# Antibody Fv substitutions against an Escherichia helix-turn-helix domain-containing protein

Target sequence: LNLLSIHSESLIKKKLLLENTSFSKLLLDTRMAFAIKLLKQNRPLKQVSKSCGFSSISYFVCLFRQYYNCTPCEYVKHQLSSGK

Starting Fv, numbered sequentially along each chain: VH: EVQLVESGGGLVQPGGSLRLSCAASGFSISSDAMHWVRQAPGKGLEWVASINAKHGITYYADSVKGRFTISADTSKNTAYLQMNSLRAEDTAVYYCARQVRLDGYSRAFAYWGQGTLVTVSS VL: DIQMTQSPSSLSASVGDRVTITCRASQSIDSFLAWYQQKPGKAPKLLIYSASSLLSGVPSRFSGSRSGTDFTLTISSLQPEDFATYYCQQNDSMPFTFGEGTKVEIK

Predicted structure:
């Protein structure tokens, strides 16, 4: 994805908002759902990012934050505190 | 027009409970994260809790964890803050706020309610 | 938790003055910094998001900047309606944290 190679984190975050096409959305939905599955298995963040098809942990966290309105770490803490 | 209206504040004794409501209109609370922010009299702002109602994800400030529960009823377009085991230091105006997707990344609060006062006093 | 050290705690200024308020984050927060204005008895109002992005409808005399973990809110020419308390807020990670506030007073 062009998002991973050529832009600063701030610029990449702004471009993700602009790339809300149906194909890009479907791909993002799939990756983010898989990320949740792996985080529930207590996988290290590096493994989760790589398994979801991201070469950069920072870009994965950026996309996850945009998608879920929380970071992967925040999600894991939510899981532990509420049993969700 | 986006509006947030808090209710449920009042006077309560230490150890008591209150439930705050944040009725939203002009948007769906499932489209953005909702937050509670409080302000003790004469003091600054303190973030309390957040909920992403679409995904059921919640997070709490350490000062309220285990005592407060944030929730949402999307059919009523309303967020709630259940406050148990209240302490004097919980005395504050409680605001609900809507996090908006201004640039898709920042989690800034563009919309706020008018606030509801909670007084915890023996 | 990320601490936001805001300064000054208060200042006195006249209409037309240039006012500068700073916040320093205890660790990197990228550009995930917002500025709010609050008048007595009212809810906070968002002015700036992402450190330097001006919210639509906010007057252009307000601006924000970032240098590393140091963030600045500037009011280029203070107006009567700008006398208020200003708060910075990091929203990089939960728990979100606010600066202690800066009260901008007349004179």
């Amino acid at each position: 994805l062009n998002l991973l190679s050529i832009h600063s984190e701030s610029l990449i975050k702004k471009k993700l908002l602009l790339e809300n096409t149906s194909f890009s959305k479907l791909l993002l939905d799939t990756r983010m759902a898989f990320a949740i599955k792996l985080l529930k298995q207590n996988r290290p963040l590096k493994q989760v990012s790589k398994s979801c098809g991201f070469s950069s942990i920072s870009y994965f966290v950026c996309l996850f934050r945009q998608y879920y309105n929380c970071t992967p770490c925040e999600y894991v803490k939510h899981q532990l505190s509420s049993g969700k | 027009e986006v509006q947030l209206v808090e209710s449920g504040g009042g006077l309560v004794q230490p150890g008591g409970s209150l439930r705050l409501s944040c009725a939203a209109s002009g948007f769906s609370i499932s489209s953005d994260a909702m937050h509670w922010v409080r302000q003790a009299p004469g003091k600054g702002l303190e973030w309390v809790a957040s909920i992403n109602a679409k995904h059921g994800i919640t997070y709490y400030a350490d000062s309220v964890k285990g005592r407060f529960t944030i929730s949402a009823d999307t059919s009523k377009n309303t967020a709630y803050l259940q406050m148990n085991s209240l302490r004097a230091e919980d005395t504050a105006v409680y605001y609900c706020a809507r996090q908006v997707r201004l640039d898709g990344y920042s989690r800034a609060f563009a919309y706020w309610g008018q606030g509801t006062l909670v007084t915890v006093s023996s | 938790d990320i601490q936001m050290t805001q300064s000054p705690s208060s200042l006195s200024a006249s209409v037309g003055d240039r006012v500068t308020i700073t916040c320093r984050a205890s660790q990197s927060i990228d550009s995930f910094l917002a500025w709010y204005q609050q008048k007595p008895g009212k809810a906070p109002k968002l002015l700036i998001y992402s450190a330097s992005s001006l919210l639509s409808g906010v007057p252009s005399r307000f601006s924000g900047s970032r240098s590393g973990t140091d963030f600045t809110l500037t009011i280029s020419s203070l107006q009567p309606e700008d006398f208020a308390t200003y708060y910075c807020q990091q929203n990089d990670s939960m728990p979100f944290t606010f600066g202690e506030g800066t009260k901008v007073e007349i004179k």

All structures and binding effects described here are computed predictions, not measurements.

## Heavy-chain H55K

Heavy-chain His55, in CDR-H2, lay against the target's Tyr68. With lysine in its place, predicted binding was reduced. The variant could not be placed reliably on the target, so its contacts are unknown. A flat histidine ring may suit a tyrosine neighbor better than a flexible, charged chain does.

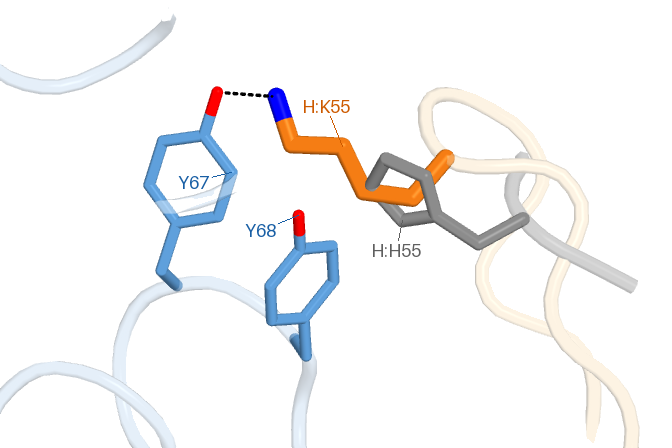
Heavy-chain H55K is shown near target Tyr67 and Tyr68, with the old side chain in gray, the new one in orange and target residues in blue. The close-ups each come from a single predicted structure, whose polar contacts are dashed; the discussion ignores those that don't recur across predictions.

## Heavy-chain R101L

Heavy-chain Arg101, in CDR-H3, only grazed the target's Gln66. Predicted binding was essentially unchanged with leucine, and the starting design was kept. Leu101 did rest against Gln66, but a nonpolar contact with this polar side chain apparently offered little advantage.

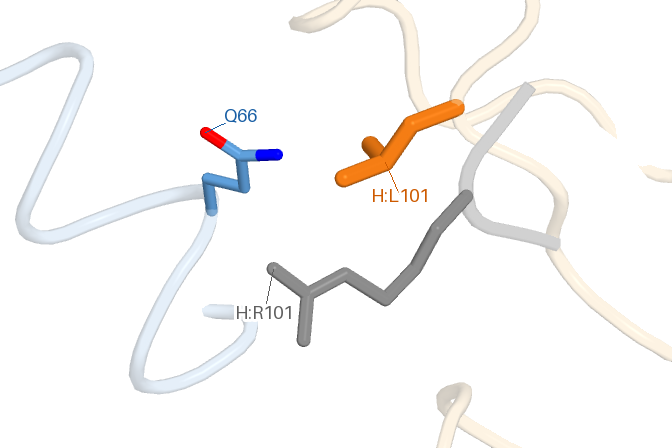
Heavy-chain R101L is shown beside target Gln66.

## Heavy-chain Y59F

Heavy-chain Tyr59, in CDR-H2, leaned on the target's Glu74 and Lys77. Removing its hydroxyl gave a predicted gain, and this variant became the best design so far.

Phe59 stayed against Glu74 but exchanged Lys77 for the target's Cys70 and His78. Burying a hydroxyl is costly unless it finds a hydrogen-bond partner, so the plain ring probably settled more easily against the cysteine and histidine.

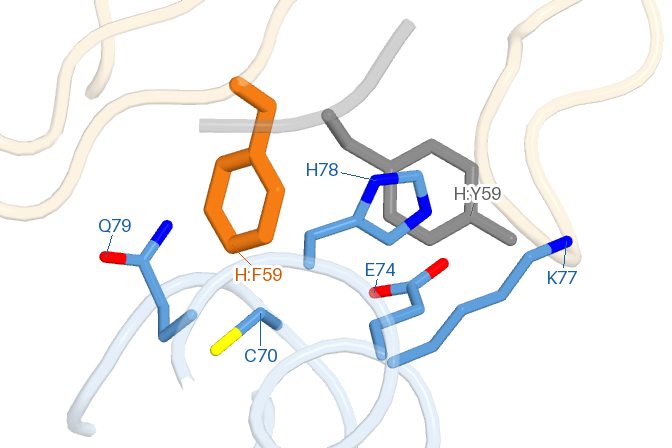
Heavy-chain Y59F is shown among target Cys70, Glu74, Lys77, His78 and Gln79.

## Heavy-chain F59Y/G104S

This variant restored tyrosine at heavy-chain position 59, where phenylalanine touched target Cys70, Glu74 and His78. It also put serine in place of CDR-H3 Gly104, which brushed target Gln66. The predicted effect was strongly negative.

No dependable pose emerged. The reversion presumably gave up the earlier gain, and serine may have restricted a loop shape that glycine allowed, but their shares of the loss cannot be separated.

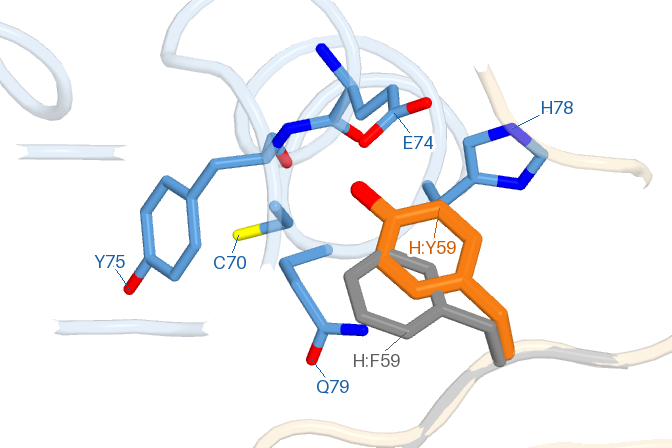
Heavy-chain F59Y is shown near target Cys70, Glu74, Tyr75, His78 and Gln79, with the variant laid onto the earlier pose.

## Heavy-chain N52Y

Heavy-chain Asn52, in CDR-H2, hydrogen-bonded to the backbone of the target's Tyr68. The tyrosine variant was predicted to bind much more weakly, and its position on the target was uncertain. A short amide can sit close to a partner's backbone, where a large ring may be hard to accommodate.

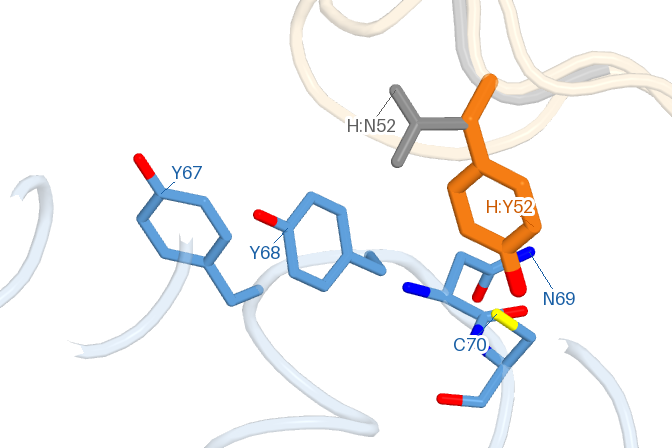
Heavy-chain N52Y is shown near target Tyr67, Tyr68, Asn69 and Cys70, with the variant laid onto the earlier pose.

## Heavy-chain F59Y/light-chain M94G

Heavy-chain Phe59, in contact with target Cys70, Glu74 and His78, was changed to tyrosine, and light-chain Met94 to glycine. The methionine, in CDR-L3, lay against target Glu74 and hydrogen-bonded to it through its own backbone. Together the substitutions caused a large predicted loss.

The pose shifted. Tyr59 touched only Glu74, while Gly94 kept the backbone bond but had no side chain to pack. New contacts from heavy-chain Thr58 to target His78, and from heavy-chain Tyr105 to target Lys13 and Leu16, did not compensate. Thinner packing around Glu74 and His78 is a plausible cause, and either substitution could have contributed.

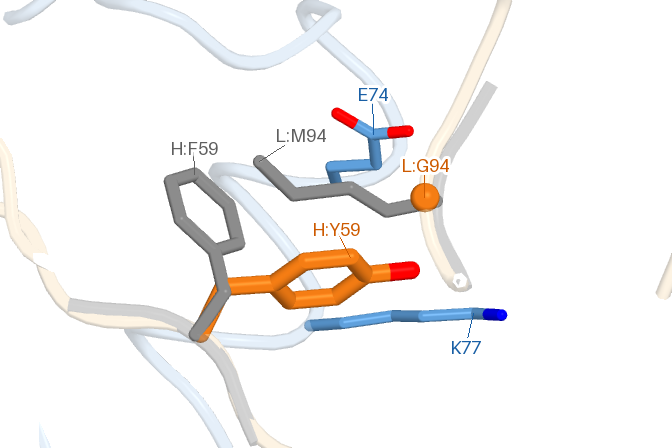
Heavy-chain F59Y and light-chain M94G are shown near target Glu74 and Lys77, with the old binder laid onto the new pose.

## Heavy-chain R107K

Heavy-chain Arg107, in CDR-H3, formed a salt bridge with target Glu74 and a hydrogen bond to the backbone of target Asn69. It also sat near the like charge of target Arg65. Predicted binding was sharply reduced with lysine.

The modelled pose was too uncertain to assign contacts. Positive charge alone seems insufficient here: arginine's broad guanidinium group can engage separate partners in a way that lysine's amine may not reproduce.

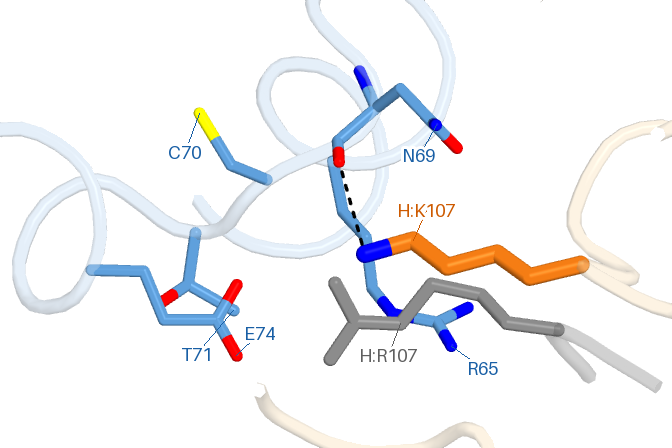
Heavy-chain R107K is shown among target Arg65, Asn69, Cys70, Thr71 and Glu74.

## Heavy-chain G56D/T58Y

Both substitutions lay in CDR-H2. Heavy-chain Gly56 had no consistent contact with the target, and Thr58 hydrogen-bonded through its backbone to target Gln79. The variant was predicted to bind more tightly, and it became the best design so far with Phe59 retained.

Asp56 likewise made no consistent contact. Tyr58 directed its backbone bond to target His78 and also packed against that residue. The added aromatic surface could explain the gain, but the aspartate might have influenced the loop's shape, and neither substitution was tested alone.

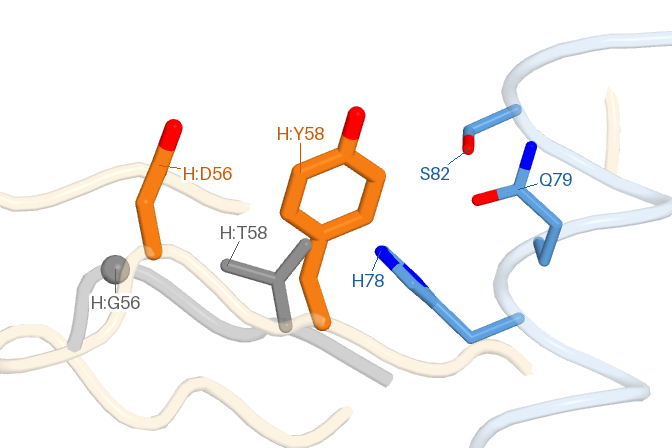
Heavy-chain G56D and T58Y are shown near target His78, Gln79 and Ser82.

## Heavy-chain H55K with Asp56, Tyr58 and Phe59

In this background, heavy-chain His55 rested on target Tyr67 and Tyr68 and hydrogen-bonded to the Tyr67 backbone. Lysine produced a large predicted loss.

Lys55 still reached both tyrosines, but the hydrogen bond was gone. Because lysine also fared poorly in the starting design, where that bond was not seen, the histidine ring's fit against the aromatic patch probably matters as well.

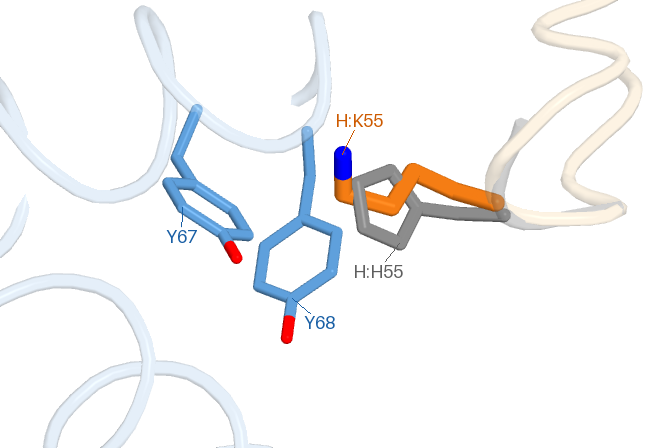
Heavy-chain H55K is shown beside target Tyr67 and Tyr68, with the old binder laid onto the new pose.

## Heavy-chain F59V/R101I

Valine replaced heavy-chain Phe59, which touched target Cys70, Glu74 and His78. Isoleucine replaced heavy-chain Arg101, which by now lay against target Gln66 and hydrogen-bonded to its backbone. The pair had a strongly negative predicted effect.

Val59 reached only His78, and Ile101 kept the Gln66 contact without the hydrogen bond. Heavy-chain Ile57 picked up target Cys70, while light-chain Asn91 lost its backbone bond to target Arg65. Since leucine had been tolerated at position 101, the small valine is the likelier cause, although that comparison involved a different residue and background.

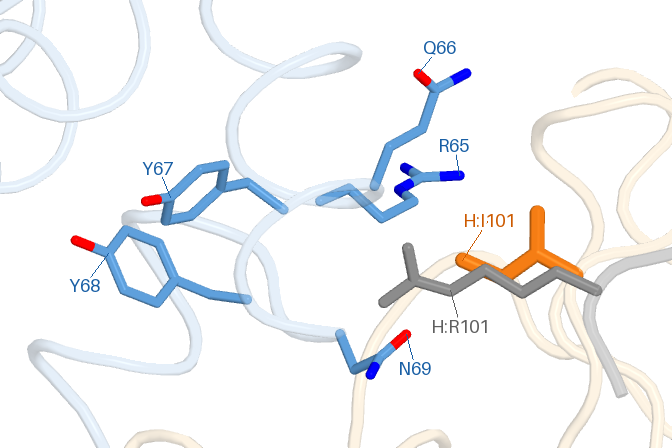
Heavy-chain R101I is shown near target Arg65, Gln66, Tyr67, Tyr68 and Asn69.

## Heavy-chain N52Y with Asp56, Tyr58 and Phe59

Heavy-chain Asn52 still hydrogen-bonded to the backbone of target Tyr68. Exchanging it for tyrosine greatly reduced predicted binding.

Locally, Tyr52 looked well engaged: it bonded to the Tyr68 backbone and to target Asn69, and packed against both residues. However, the pose shifted. Heavy-chain Arg107 lost its links to target Asn69 and Glu74, and heavy-chain Phe59 left Glu74. Heavy-chain Arg101 and Tyr105 gained contacts with target Tyr67 and Lys13, respectively. The ring apparently found room only by displacing more valuable interactions.

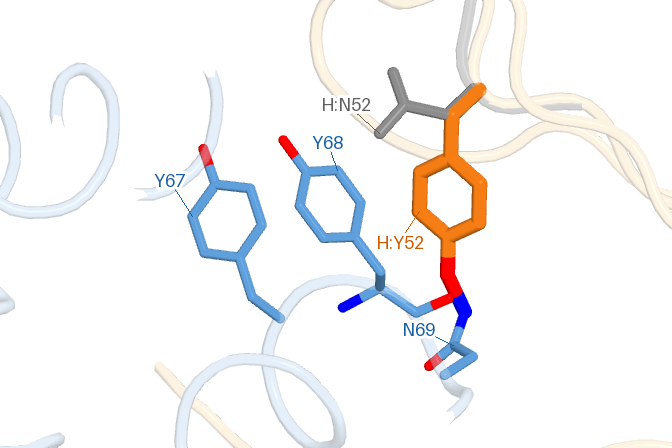
Heavy-chain N52Y is shown beside target Tyr67, Tyr68 and Asn69, with the old binder laid onto the new pose.

## Light-chain N91Q

Light-chain Asn91, in CDR-L3, hydrogen-bonded through its backbone to target Arg65. Lengthening the side chain to glutamine led to a predicted loss.

Gln91 kept that bond, but heavy-chain Arg107 lost its bond to the backbone of target Asn69. The longer side chain may have disturbed the neighboring CDR-H3, making the cost indirect.

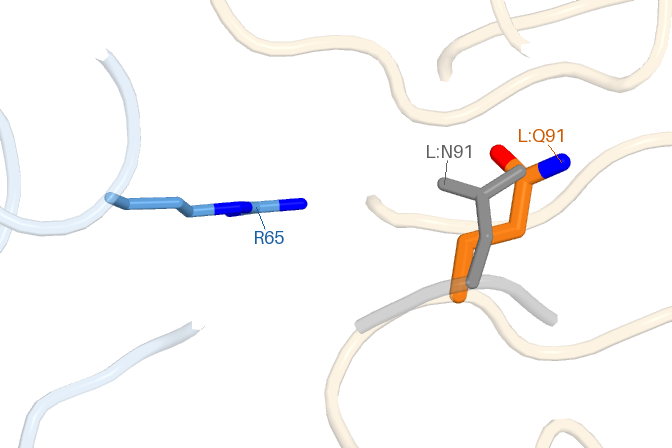
Light-chain N91Q is shown beside target Arg65.

## Light-chain M94I

Light-chain Met94 lay against target Glu74 and made a backbone hydrogen bond to it. Isoleucine improved predicted binding and joined heavy-chain Asp56, Tyr58 and Phe59 in the best design so far.

Ile94 preserved both interactions and also reached target His78. Heavy-chain Tyr58 gained a backbone bond to target Gln79, while heavy-chain Phe59 lost contact with Glu74. Glu74 and His78 lie about one helical turn apart, and the stiffer, branched side chain may fit between them better than methionine.

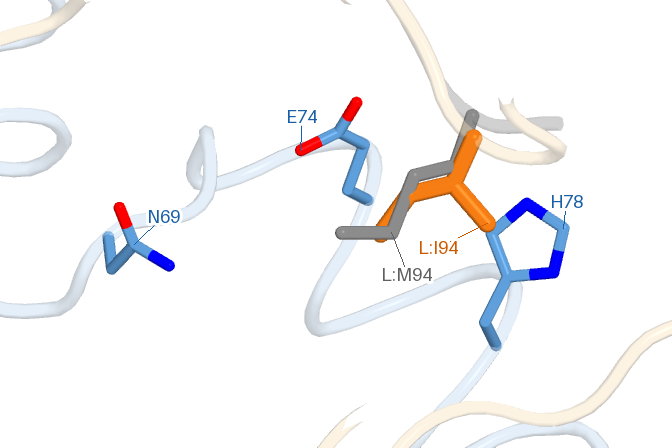
Light-chain M94I is shown near target Asn69, Glu74 and His78.

## Heavy-chain N52Y with light-chain Ile94

Tyrosine was next tried in the Ile94 background, where heavy-chain Asn52 retained its bond to the backbone of target Tyr68. The predicted effect was once more strongly negative, and no reliable pose was found. Similar losses across backgrounds suggest that this position has too little room for the ring.

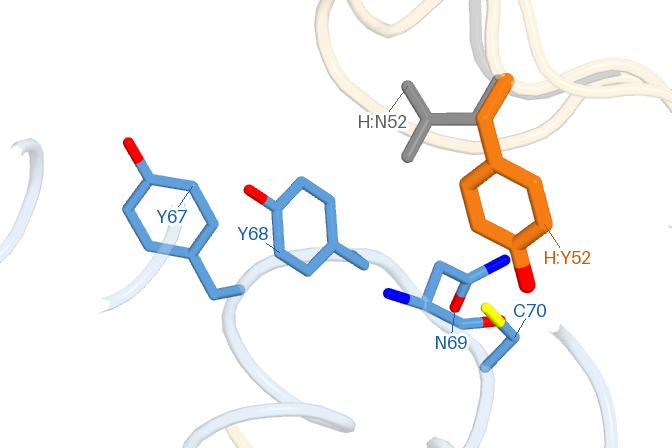
Heavy-chain N52Y is shown near target Tyr67, Tyr68, Asn69 and Cys70, with the variant laid onto the earlier pose.

## Heavy-chain R107N

Heavy-chain Arg107 packed against target Asn69, bonded to its backbone and formed the salt bridge with target Glu74, all while close to target Arg65. The asparagine variant was predicted to bind more weakly.

Asn107 merely skimmed Arg65. Heavy-chain Gln99 and Tyr105 lost their bonds to target Asn69 and Arg65, respectively, while heavy-chain Ala33 and Asn52 gained contacts with Asn69 and light-chain Asp92 gained a backbone bond to Arg65. Arginine's links to Asn69 and Glu74 apparently outweighed any repulsion from Arg65. The contacts do not explain why asparagine cost less than lysine had in an earlier background.

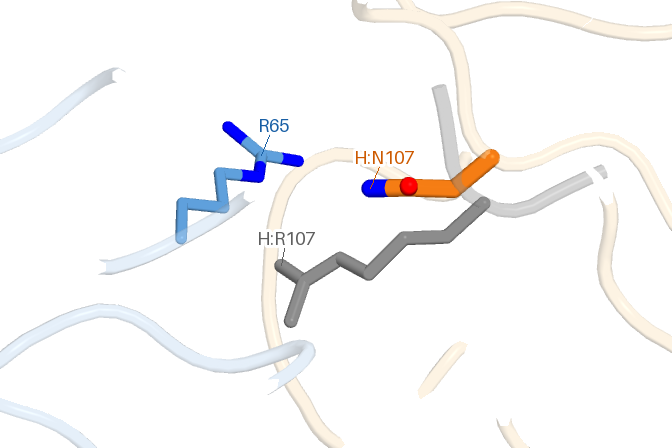
Heavy-chain R107N is shown near target Arg65, with the old binder laid onto the new pose.

## Heavy-chain G104R

Heavy-chain Gly104 made only glancing contact with target Gln66. Introducing arginine had a negative predicted effect.

Arg104 engaged Gln66 no more closely. Heavy-chain Tyr105 lost its backbone bond to target Arg65 and its contact with Gln66, and heavy-chain Arg107 stopped packing against target Asn69, though light-chain Asp92 gained a backbone bond to Arg65. Glycine may permit a CDR-H3 shape that positions its neighbors, which would also be consistent with the earlier serine variant.

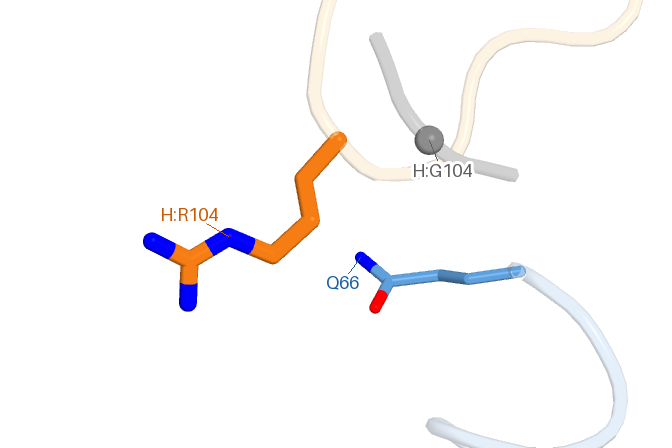
Heavy-chain G104R is shown near target Gln66.

## Final design

The best design overall carried heavy-chain G56D/T58Y/Y59F and light-chain M94I. Its predicted binding was greatly improved over the start, and its modelled interface was moderately confident.

Final sequence: VH: EVQLVESGGGLVQPGGSLRLSCAASGFSISSDAMHWVRQAPGKGLEWVASINAKHDIYFYADSVKGRFTISADTSKNTAYLQMNSLRAEDTAVYYCARQVRLDGYSRAFAYWGQGTLVTVSS VL: DIQMTQSPSSLSASVGDRVTITCRASQSIDSFLAWYQQKPGKAPKLLIYSASSLLSGVPSRFSGSRSGTDFTLTISSLQPEDFATYYCQQNDSIPFTFGEGTKVEIK

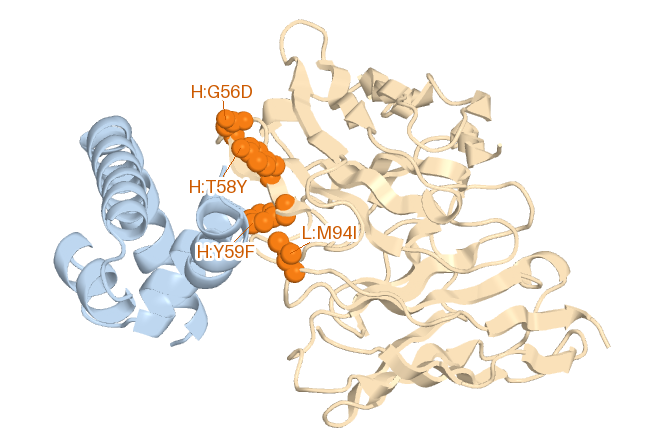
The final complex is shown with the target in pale blue, the binder in pale orange and side chains that differ from the start as orange spheres.

## What the predictions favor against this target

Around target Cys70, Glu74, His78 and Gln79, the predictions favor substantial nonpolar or aromatic side chains: phenylalanine at heavy-chain 59 and isoleucine at light-chain 94. Heavy-chain Asp56 and Tyr58 are supported only as a pair, and both made backbone bonds to Gln79 in the final model.

At target Tyr67 and Tyr68, they favor a histidine ring at heavy-chain 55 and a compact asparagine at heavy-chain 52. Arginine is preferred at heavy-chain 107, where it links target Asn69 and Glu74. Light-chain Asn91 and heavy-chain Gly104 are best kept, probably because they help position CDR-H3.

Other modelled contacts were never varied: heavy-chain Ile57 with target Tyr68 and Tyr75, heavy-chain Gln99 with target Asn69, and heavy-chain Tyr105 and light-chain Phe32 and Asp92 with target Arg65. Heavy-chain 101 tolerated leucine in the starting design.

On the heavy chain, the predictions argue against tyrosine at 52 or 59, lysine at 55 or 107, asparagine at 107 and arginine at 104, and on the light chain against glutamine at 91. Variants that shrank heavy-chain 59 or light-chain 94 also fared poorly, though each carried another substitution. Overall, they favor closer packing near His78 that leaves the polar network at Arg65, Asn69 and Glu74 intact.